# A minibinder against an inosine/xanthosine triphosphatase

The target is an inosine/xanthosine triphosphatase from the Parcubacteria group, possibly a single domain of it. The site is largely polar, formed by several loops and neighboring helices, and the binder has 70 residues. All structures and binding outcomes here are computer predictions, not measurements.

Target sequence: MRINVGTKNAAKLRAVKNALASYEWTGSLDVISVDVASGVPDQPLSMAETVEGAKNRAKSAYPKCQYSIGLENGLIEVPGSMNGRMDVCCCAIYDGQNFHLGLSSGFELPRSIQKFVDQGLNMTDAALRSGLTTNAQIGSEEGVISLLSKGRIRREDYIKEAVMMAMIQIENRAIYAKG

Starting binder: QKPIEEMTAEEIFEYRFEAIVQRIRALGFDAPREELREAYLRAKRYGGGDDANDNDELYAASLVRRLRRQ

This is the structural model for those sequences.
Amino acid sequence: MRINVGTKNAAKLRAVKNALASYEWTGSLDVISVDVASGVPDQPLSMAETVEGAKNRAKSAYPKCQYSIGLENGLIEVPGSMNGRMDVCCCAIYDGQNFHLGLSSGFELPRSIQKFVDQGLNMTDAALRSGLTTNAQIGSEEGVISLLSKGRIRREDYIKEAVMMAMIQIENRAIYAKG
Amino acid sequence: QKPIEEMTAEEIFEYRFEAIVQRIRALGFDAPREELREAYLRAKRYGGGDDANDNDELYAASLVRRLRRQ
């Protein structure tokens, strides 16, 4: 089965491969990375931007595959949270006709990071500016989530969850097709 | 050069942009700095590169591919 993924990020590709490994009905997987644009700002600040970015990546990666996958990390509005937002990963799987969405679990940001995001920095730059990390490549490696969880939750585990949530609809097409 | 944790948002932008310019030049692509700045700003607004926030080499490679296409 050929799967195109709308990213060249090694951590995201690894997460997709690891997520799909438990789905034996996919058979032998040929996972192809594709460099595509999200069509939304680099740091999505809403559910709409985060979902749109994931969907745009999936659709742009589609030609010549059974499924294409778009992954977008972004902030969503969460009433009652400390800063009004949480970080999530959105997975969009495109089958040539429909999108199948999944979200990771979310986590709240420290005020210091949220402050810099409010000033227009993305997550990586906000983490650098706040002194949380000196690694400008943290987003393609362990991610801010790994630093804040002290290694309990790795970036690829977070992304894998989003992929598996999107797979629920694909494995249950008949149920979801009912009106 | 001051530590990152003391930089303003504008200073961080220039610091990150300079890193991207260096990667673009390492790929053998040479263009006026202001043309690279415009491409970089457009990419940040419209998600113009692969994992723009995640990896400078991938981001620079994406920009070079787009600039070559014009």

Each variant is compared with its parent, the best design so far. Target residues are labeled as such; all others are the binder's.

## 1. p.Ile12Asp + p.Arg16Tyr

This variant ranks far lower and is discarded. In the parent's first helix, Ile12 packs against target Asp125 and Arg129, while Arg16 forms a salt bridge with that aspartate. The variant cannot be placed reliably, but trading a charge partner for a nearby acid plausibly causes repulsion.

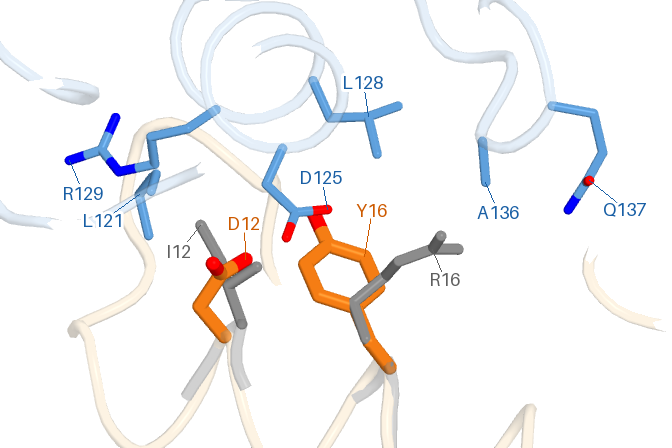
The p.Ile12Asp + p.Arg16Tyr variant overlaid on the parent's pose near target Asp125 and Arg129, with old side chains gray, new ones orange and target residues blue. Dashes in these pictures mark polar contacts in a single prediction; a bond that most other predictions lack is treated as absent in the text.

## 2. p.Asp54Gly

Predicted binding is stronger, and this becomes the parent. Loop residue Asp54 forms salt bridges with target Lys12 and Arg155. Glycine gives these up, but its backbone keeps a hydrogen bond to target Ser140 and adds bonds to target Thr124, Ile138 and Gly139. A close main-chain fit seems worth more here than charge pairing.

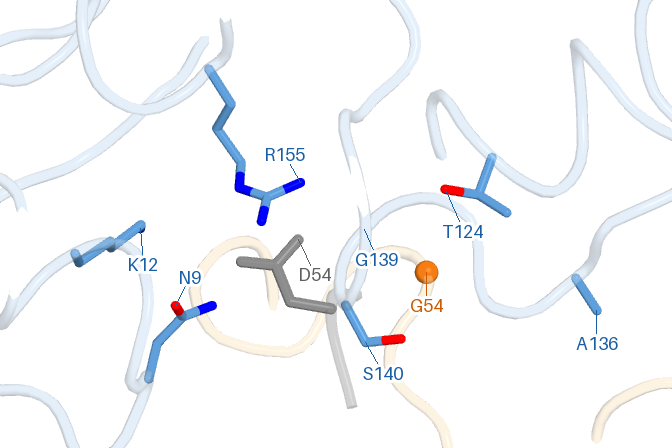
Substitution p.Asp54Gly among target Lys12, Thr124, Gly139, Ser140 and Arg155.

## 3. p.Arg16Gln + p.Asn53Ser

The pair is predicted to destabilize the complex greatly and is dropped. Neutral Gln16 loses the salt bridge to target Asp125, contacting target Gly120 and Leu121 instead. Ser53 exchanges the asparagine's contacts with target Asn122 and Thr124 for a hydrogen bond to target Asn9. Either loss could be responsible.

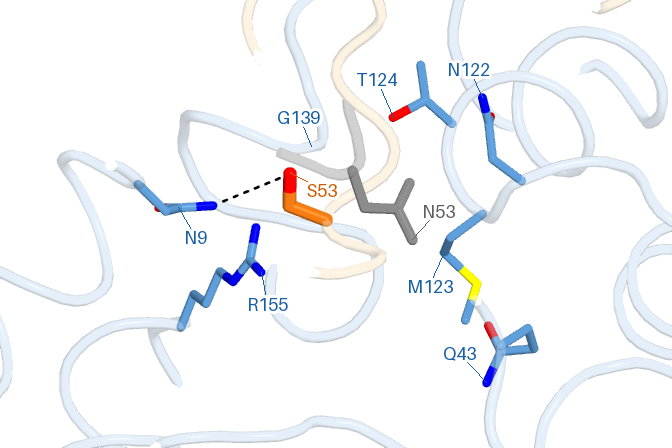
Substitution p.Asn53Ser near target Asn9, Asn122 and Thr124.

## 4. p.Leu41Ile + p.Asp50Ser + p.Ala52Phe + p.Ala61Glu

This variant is superior by the score, and all four substitutions are carried forward. In the third helix, Asp50 pairs with target Lys12 but lies close to target Glu72. Ser50 hydrogen bonds to that glutamate and packs on target Asp42, perhaps relieving repulsion. Phe52 grazes target Asp35, and positions 41 and 61 make no lasting contact. No single substitution can be credited.

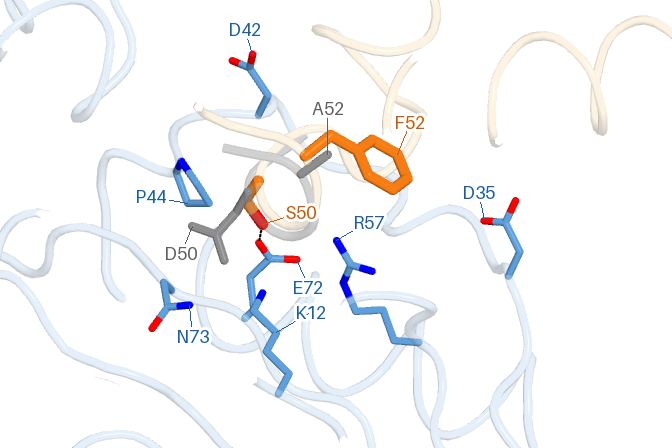
Substitutions p.Asp50Ser + p.Ala52Phe with target Lys12, Asp35, Asp42 and Glu72.

## 5. p.Asn53Leu + p.Gly54Tyr

These substitutions are expected to hurt, so the parent stays. Leu53 packs on target Asn122 and Met123 but cannot make the asparagine's side-chain hydrogen bonds. Tyr54 packs widely, from target Met123 to Arg155, yet loses the backbone bonds to target Gly139 and Ser140. The bulk may keep the loop from seating closely.

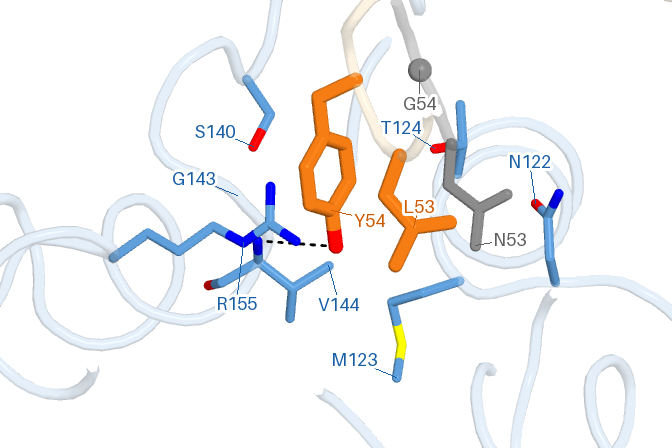
Substitutions p.Asn53Leu + p.Gly54Tyr near target Asn122, Met123, Ser140 and Arg155.

## 6. p.Arg65Lys

Predicted binding is much weaker, and Arg65 is retained. From the fourth helix, the arginine packs against target Asp35 and forms a salt bridge with it, whereas lysine finds no stable contact. Since the charge is unchanged, the guanidinium group's reach and hydrogen-bonding geometry probably matter.

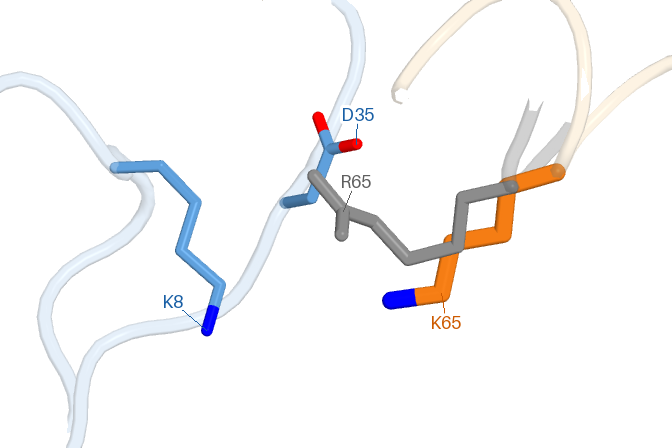
Substitution p.Arg65Lys beside target Lys8 and Asp35.

## 7. p.Tyr46Asn + p.Gly48Ile

The pair is predicted to stabilize the complex and becomes the parent. Asn46 keeps the backbone bond to target Gly39 and adds bonding to target Ser38. Gly48 bonds to target Ser38 and Arg57; Ile48 instead packs on target Ala37, a natural partner for an aliphatic side chain, and bonds through its backbone to target Asp42. Lys44 loses its salt bridge to that aspartate, so the gain may reflect a better fit overall.

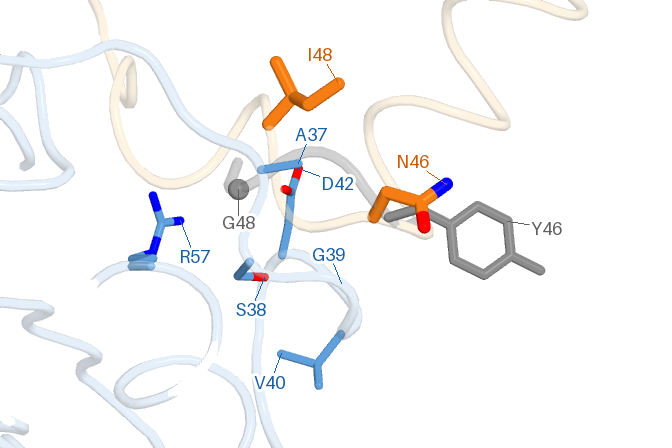
Substitutions p.Tyr46Asn + p.Gly48Ile along target Ala37, Ser38, Gly39 and Asp42.

## 8. p.Glu35Lys + p.Asn46Tyr

The ranking is essentially unchanged, and the parent is kept. Position 35 has no steady contact with either charge. Tyr46, like Asn46, pairs with the backbone of target Ser38 and Gly39, which suggests that the main chain does most of the work here.

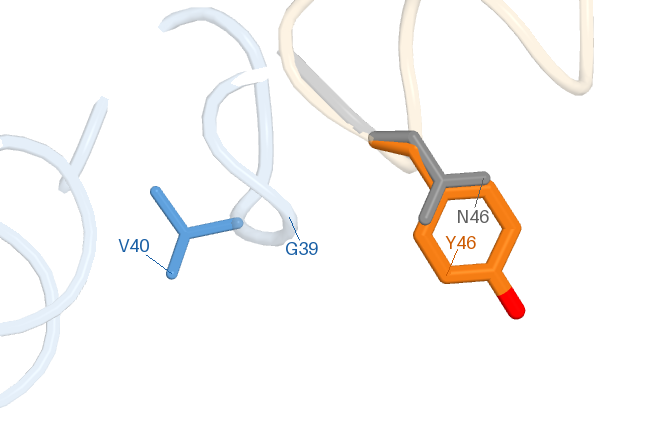
Substitution p.Asn46Tyr beside target Gly39 and Val40.

## 9. p.Ile12Thr + p.Arg16Pro + p.Arg45Val + p.Asp51Gln

This set is far inferior by the score and is discarded. With no trustworthy pose, only the parent's contacts guide us. Ile12 and Arg16 both engage target Asp125, and proline may also distort their helix. Asp51 hydrogen bonds to target Thr7 and Lys8 and forms salt bridges with target Lys12 and Arg57, which neutral glutamine cannot reproduce. Arg45 is only peripheral.

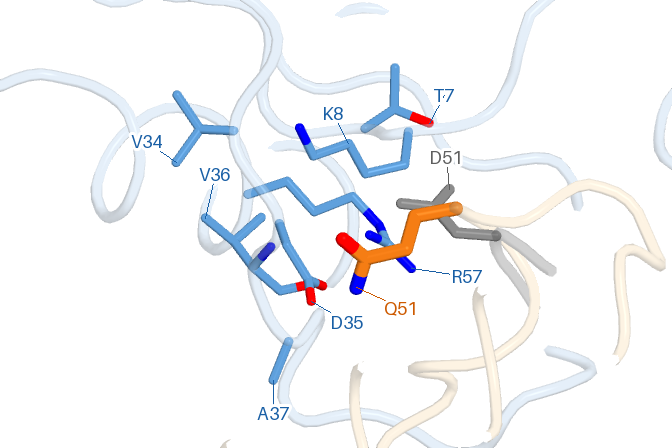
Substitution p.Asp51Gln overlaid on the parent's pose near target Thr7, Lys8 and Arg57.

## 10. p.Ala9Val + p.Leu27Arg + p.Arg45Lys + p.Asn53Pro

Predicted binding is about the same, so nothing is adopted. Val9 packs more fully on target Gln119 and Leu121, position 27 stays out of contact, and Lys45 remains marginal. Pro53 keeps packing on target Gly139 but loses the hydrogen bond to target Asn122. That bond appears dispensable, unless another substitution compensates.

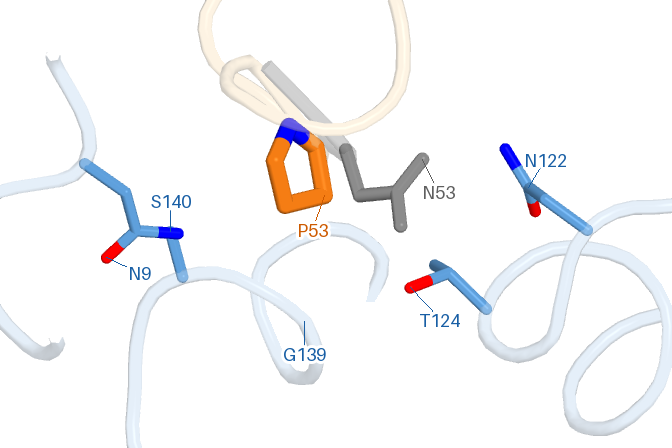
Substitution p.Asn53Pro near target Asn122, Thr124 and Gly139.

## 11. p.Asn46Tyr + p.Ser50Asp + p.Phe52Ala + p.Gly54Asp

Restoring these starting residues ranks lower, and the parent stands. Tyr46 loses its bonds to target Ser38. Asp50 pairs with target Arg57 and engages target Thr7, while Asp51 loses its hold on that threonine. Ala52 gives up the ring's packing on target Lys8 and Asp35, and Asp54 makes only glancing contacts. The two added acids may unsettle this segment.

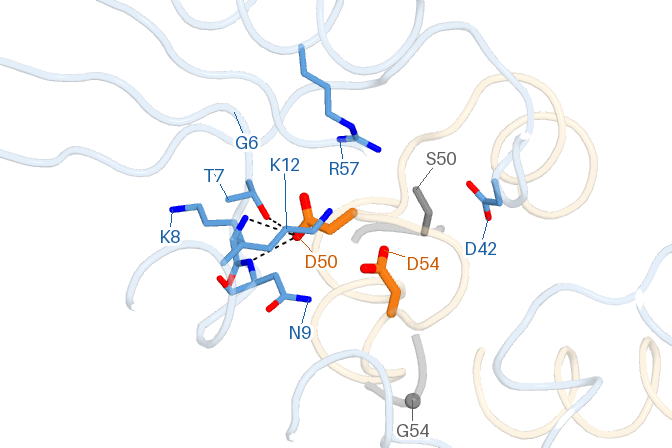
Substitutions p.Ser50Asp + p.Gly54Asp with target Thr7, Asn9, Asp42 and Arg57.

## 12. p.Ile4Ser + p.Ala43Gly + p.Ser50Gly + p.Asp51Asn

This combination is expected to hurt badly and is not kept. Ser4 loses the hydrophobic packing on target Leu128, while position 43 remains peripheral. Gly50 keeps only its backbone bond to target Asp42. Asn51 finds other hydrogen bonds but forfeits the salt bridges to target Lys12 and Arg57. That lost charge is a likely contributor, though not isolated.

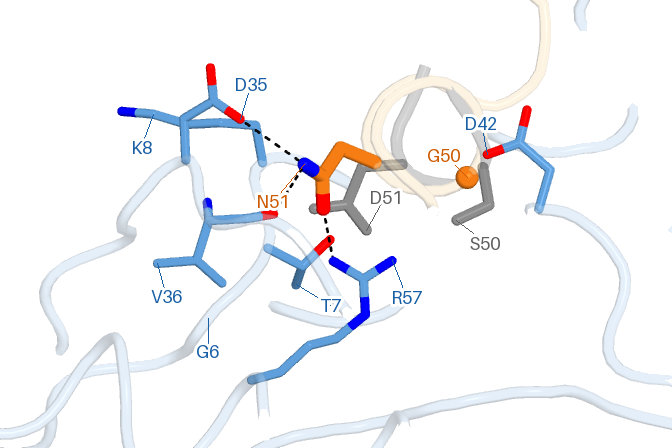
Substitutions p.Ser50Gly + p.Asp51Asn near target Thr7, Asp35, Asp42 and Arg57.

## 13. p.Ile4Phe + p.Glu6Tyr + p.Gly54Tyr + p.Arg66Thr

The variant ranks much lower, leaving the parent in place. Phe4 still packs on target Leu128, and Tyr6 loses only a faint contact with target Arg129. Tyr54 replaces the backbone bond to target Gln137 with packing, and Thr66 loses a salt bridge to target Asp35. These last two losses look the likeliest causes.

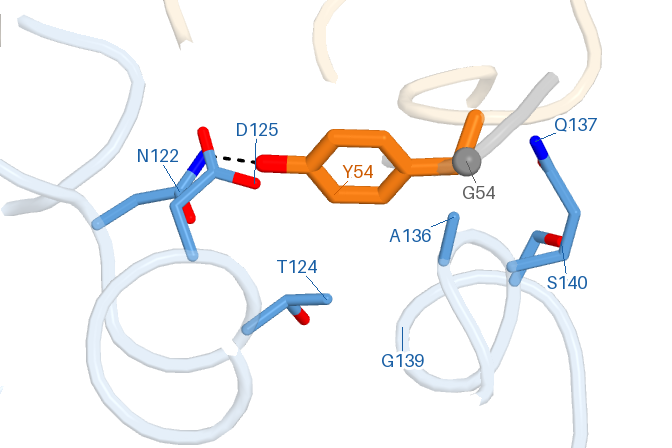
Substitution p.Gly54Tyr beside target Gln137 and Ser140.

## 14. p.Ser50Arg + p.Arg66Phe

Together these are predicted to destabilize the complex, and neither is retained. Arg50 gains a salt bridge to target Glu72 but approaches the like-charged target Arg57, and residues 47 to 49 lose backbone bonds. Phe66 swaps the salt bridge to target Asp35 for packing on target residues 35 to 37. The new contacts apparently fail to repay the polar ones lost.

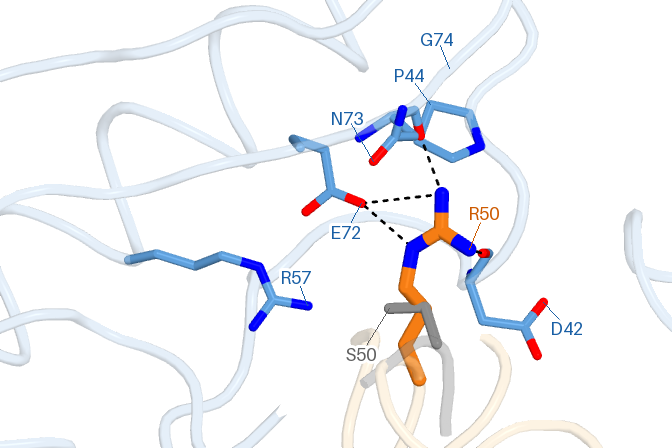
Substitution p.Ser50Arg among target Asp42, Arg57 and Glu72.

## 15. p.Ala43Lys + p.Gly47Val + p.Asp51Ser + p.Arg65His

Predicted binding is far weaker, and the variant is discarded. No dependable pose emerges. In the parent, Ala43 only brushes target Asp42, but the Gly47 backbone bonds to target Val40 and Arg57, a fit that branched valine might disrupt. The salt bridges of Asp51 and Arg65 are presumably lost too.

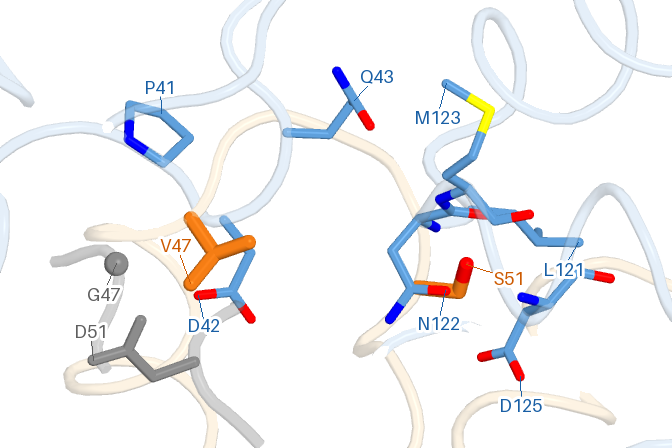
Substitutions p.Gly47Val + p.Asp51Ser overlaid on the parent's pose, with target Pro41, Asp42 and Asn122.

## What the predictions favor

The best design is variant 7, which ranks far above the start and has a confidently predicted interface. It carries p.Leu41Ile + p.Tyr46Asn + p.Gly48Ile + p.Asp50Ser + p.Ala52Phe + p.Gly54Asp's reverse, p.Asp54Gly + p.Ala61Glu.

Final binder: QKPIEEMTAEEIFEYRFEAIVQRIRALGFDAPREELREAYIRAKRNGIGSDFNGNDELYAESLVRRLRRQ

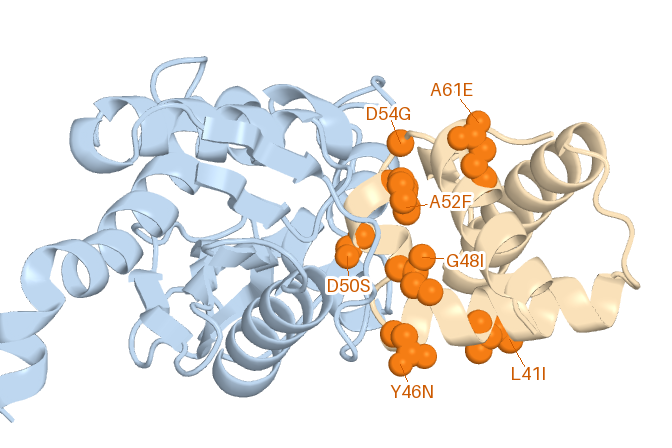
The final complex, with the target pale blue, the binder pale orange and side chains that differ from the start as orange spheres.

Single substitutions give the clearest evidence: the predictions favor arginine over lysine at 65, facing target Asp35, and glycine over aspartate at 54, where the backbone approaches the target.

Combined substitutions suggest the rest. Preferred charge partners are Asp51 for target Lys12 and Arg57, Arg16 for target Asp125, and Arg66 for target Asp35. Hydrophobic side chains suit positions 4, 12, 48 and 52, while small, neutral serine suits the mixed charges around 50. Residues 44 to 50 bind largely through their backbone, with glycine at 47 and some freedom at 46.

The predictions argue against removing those charge partners, placing a charge at 50 or adding bulk at 54, even when new contacts result.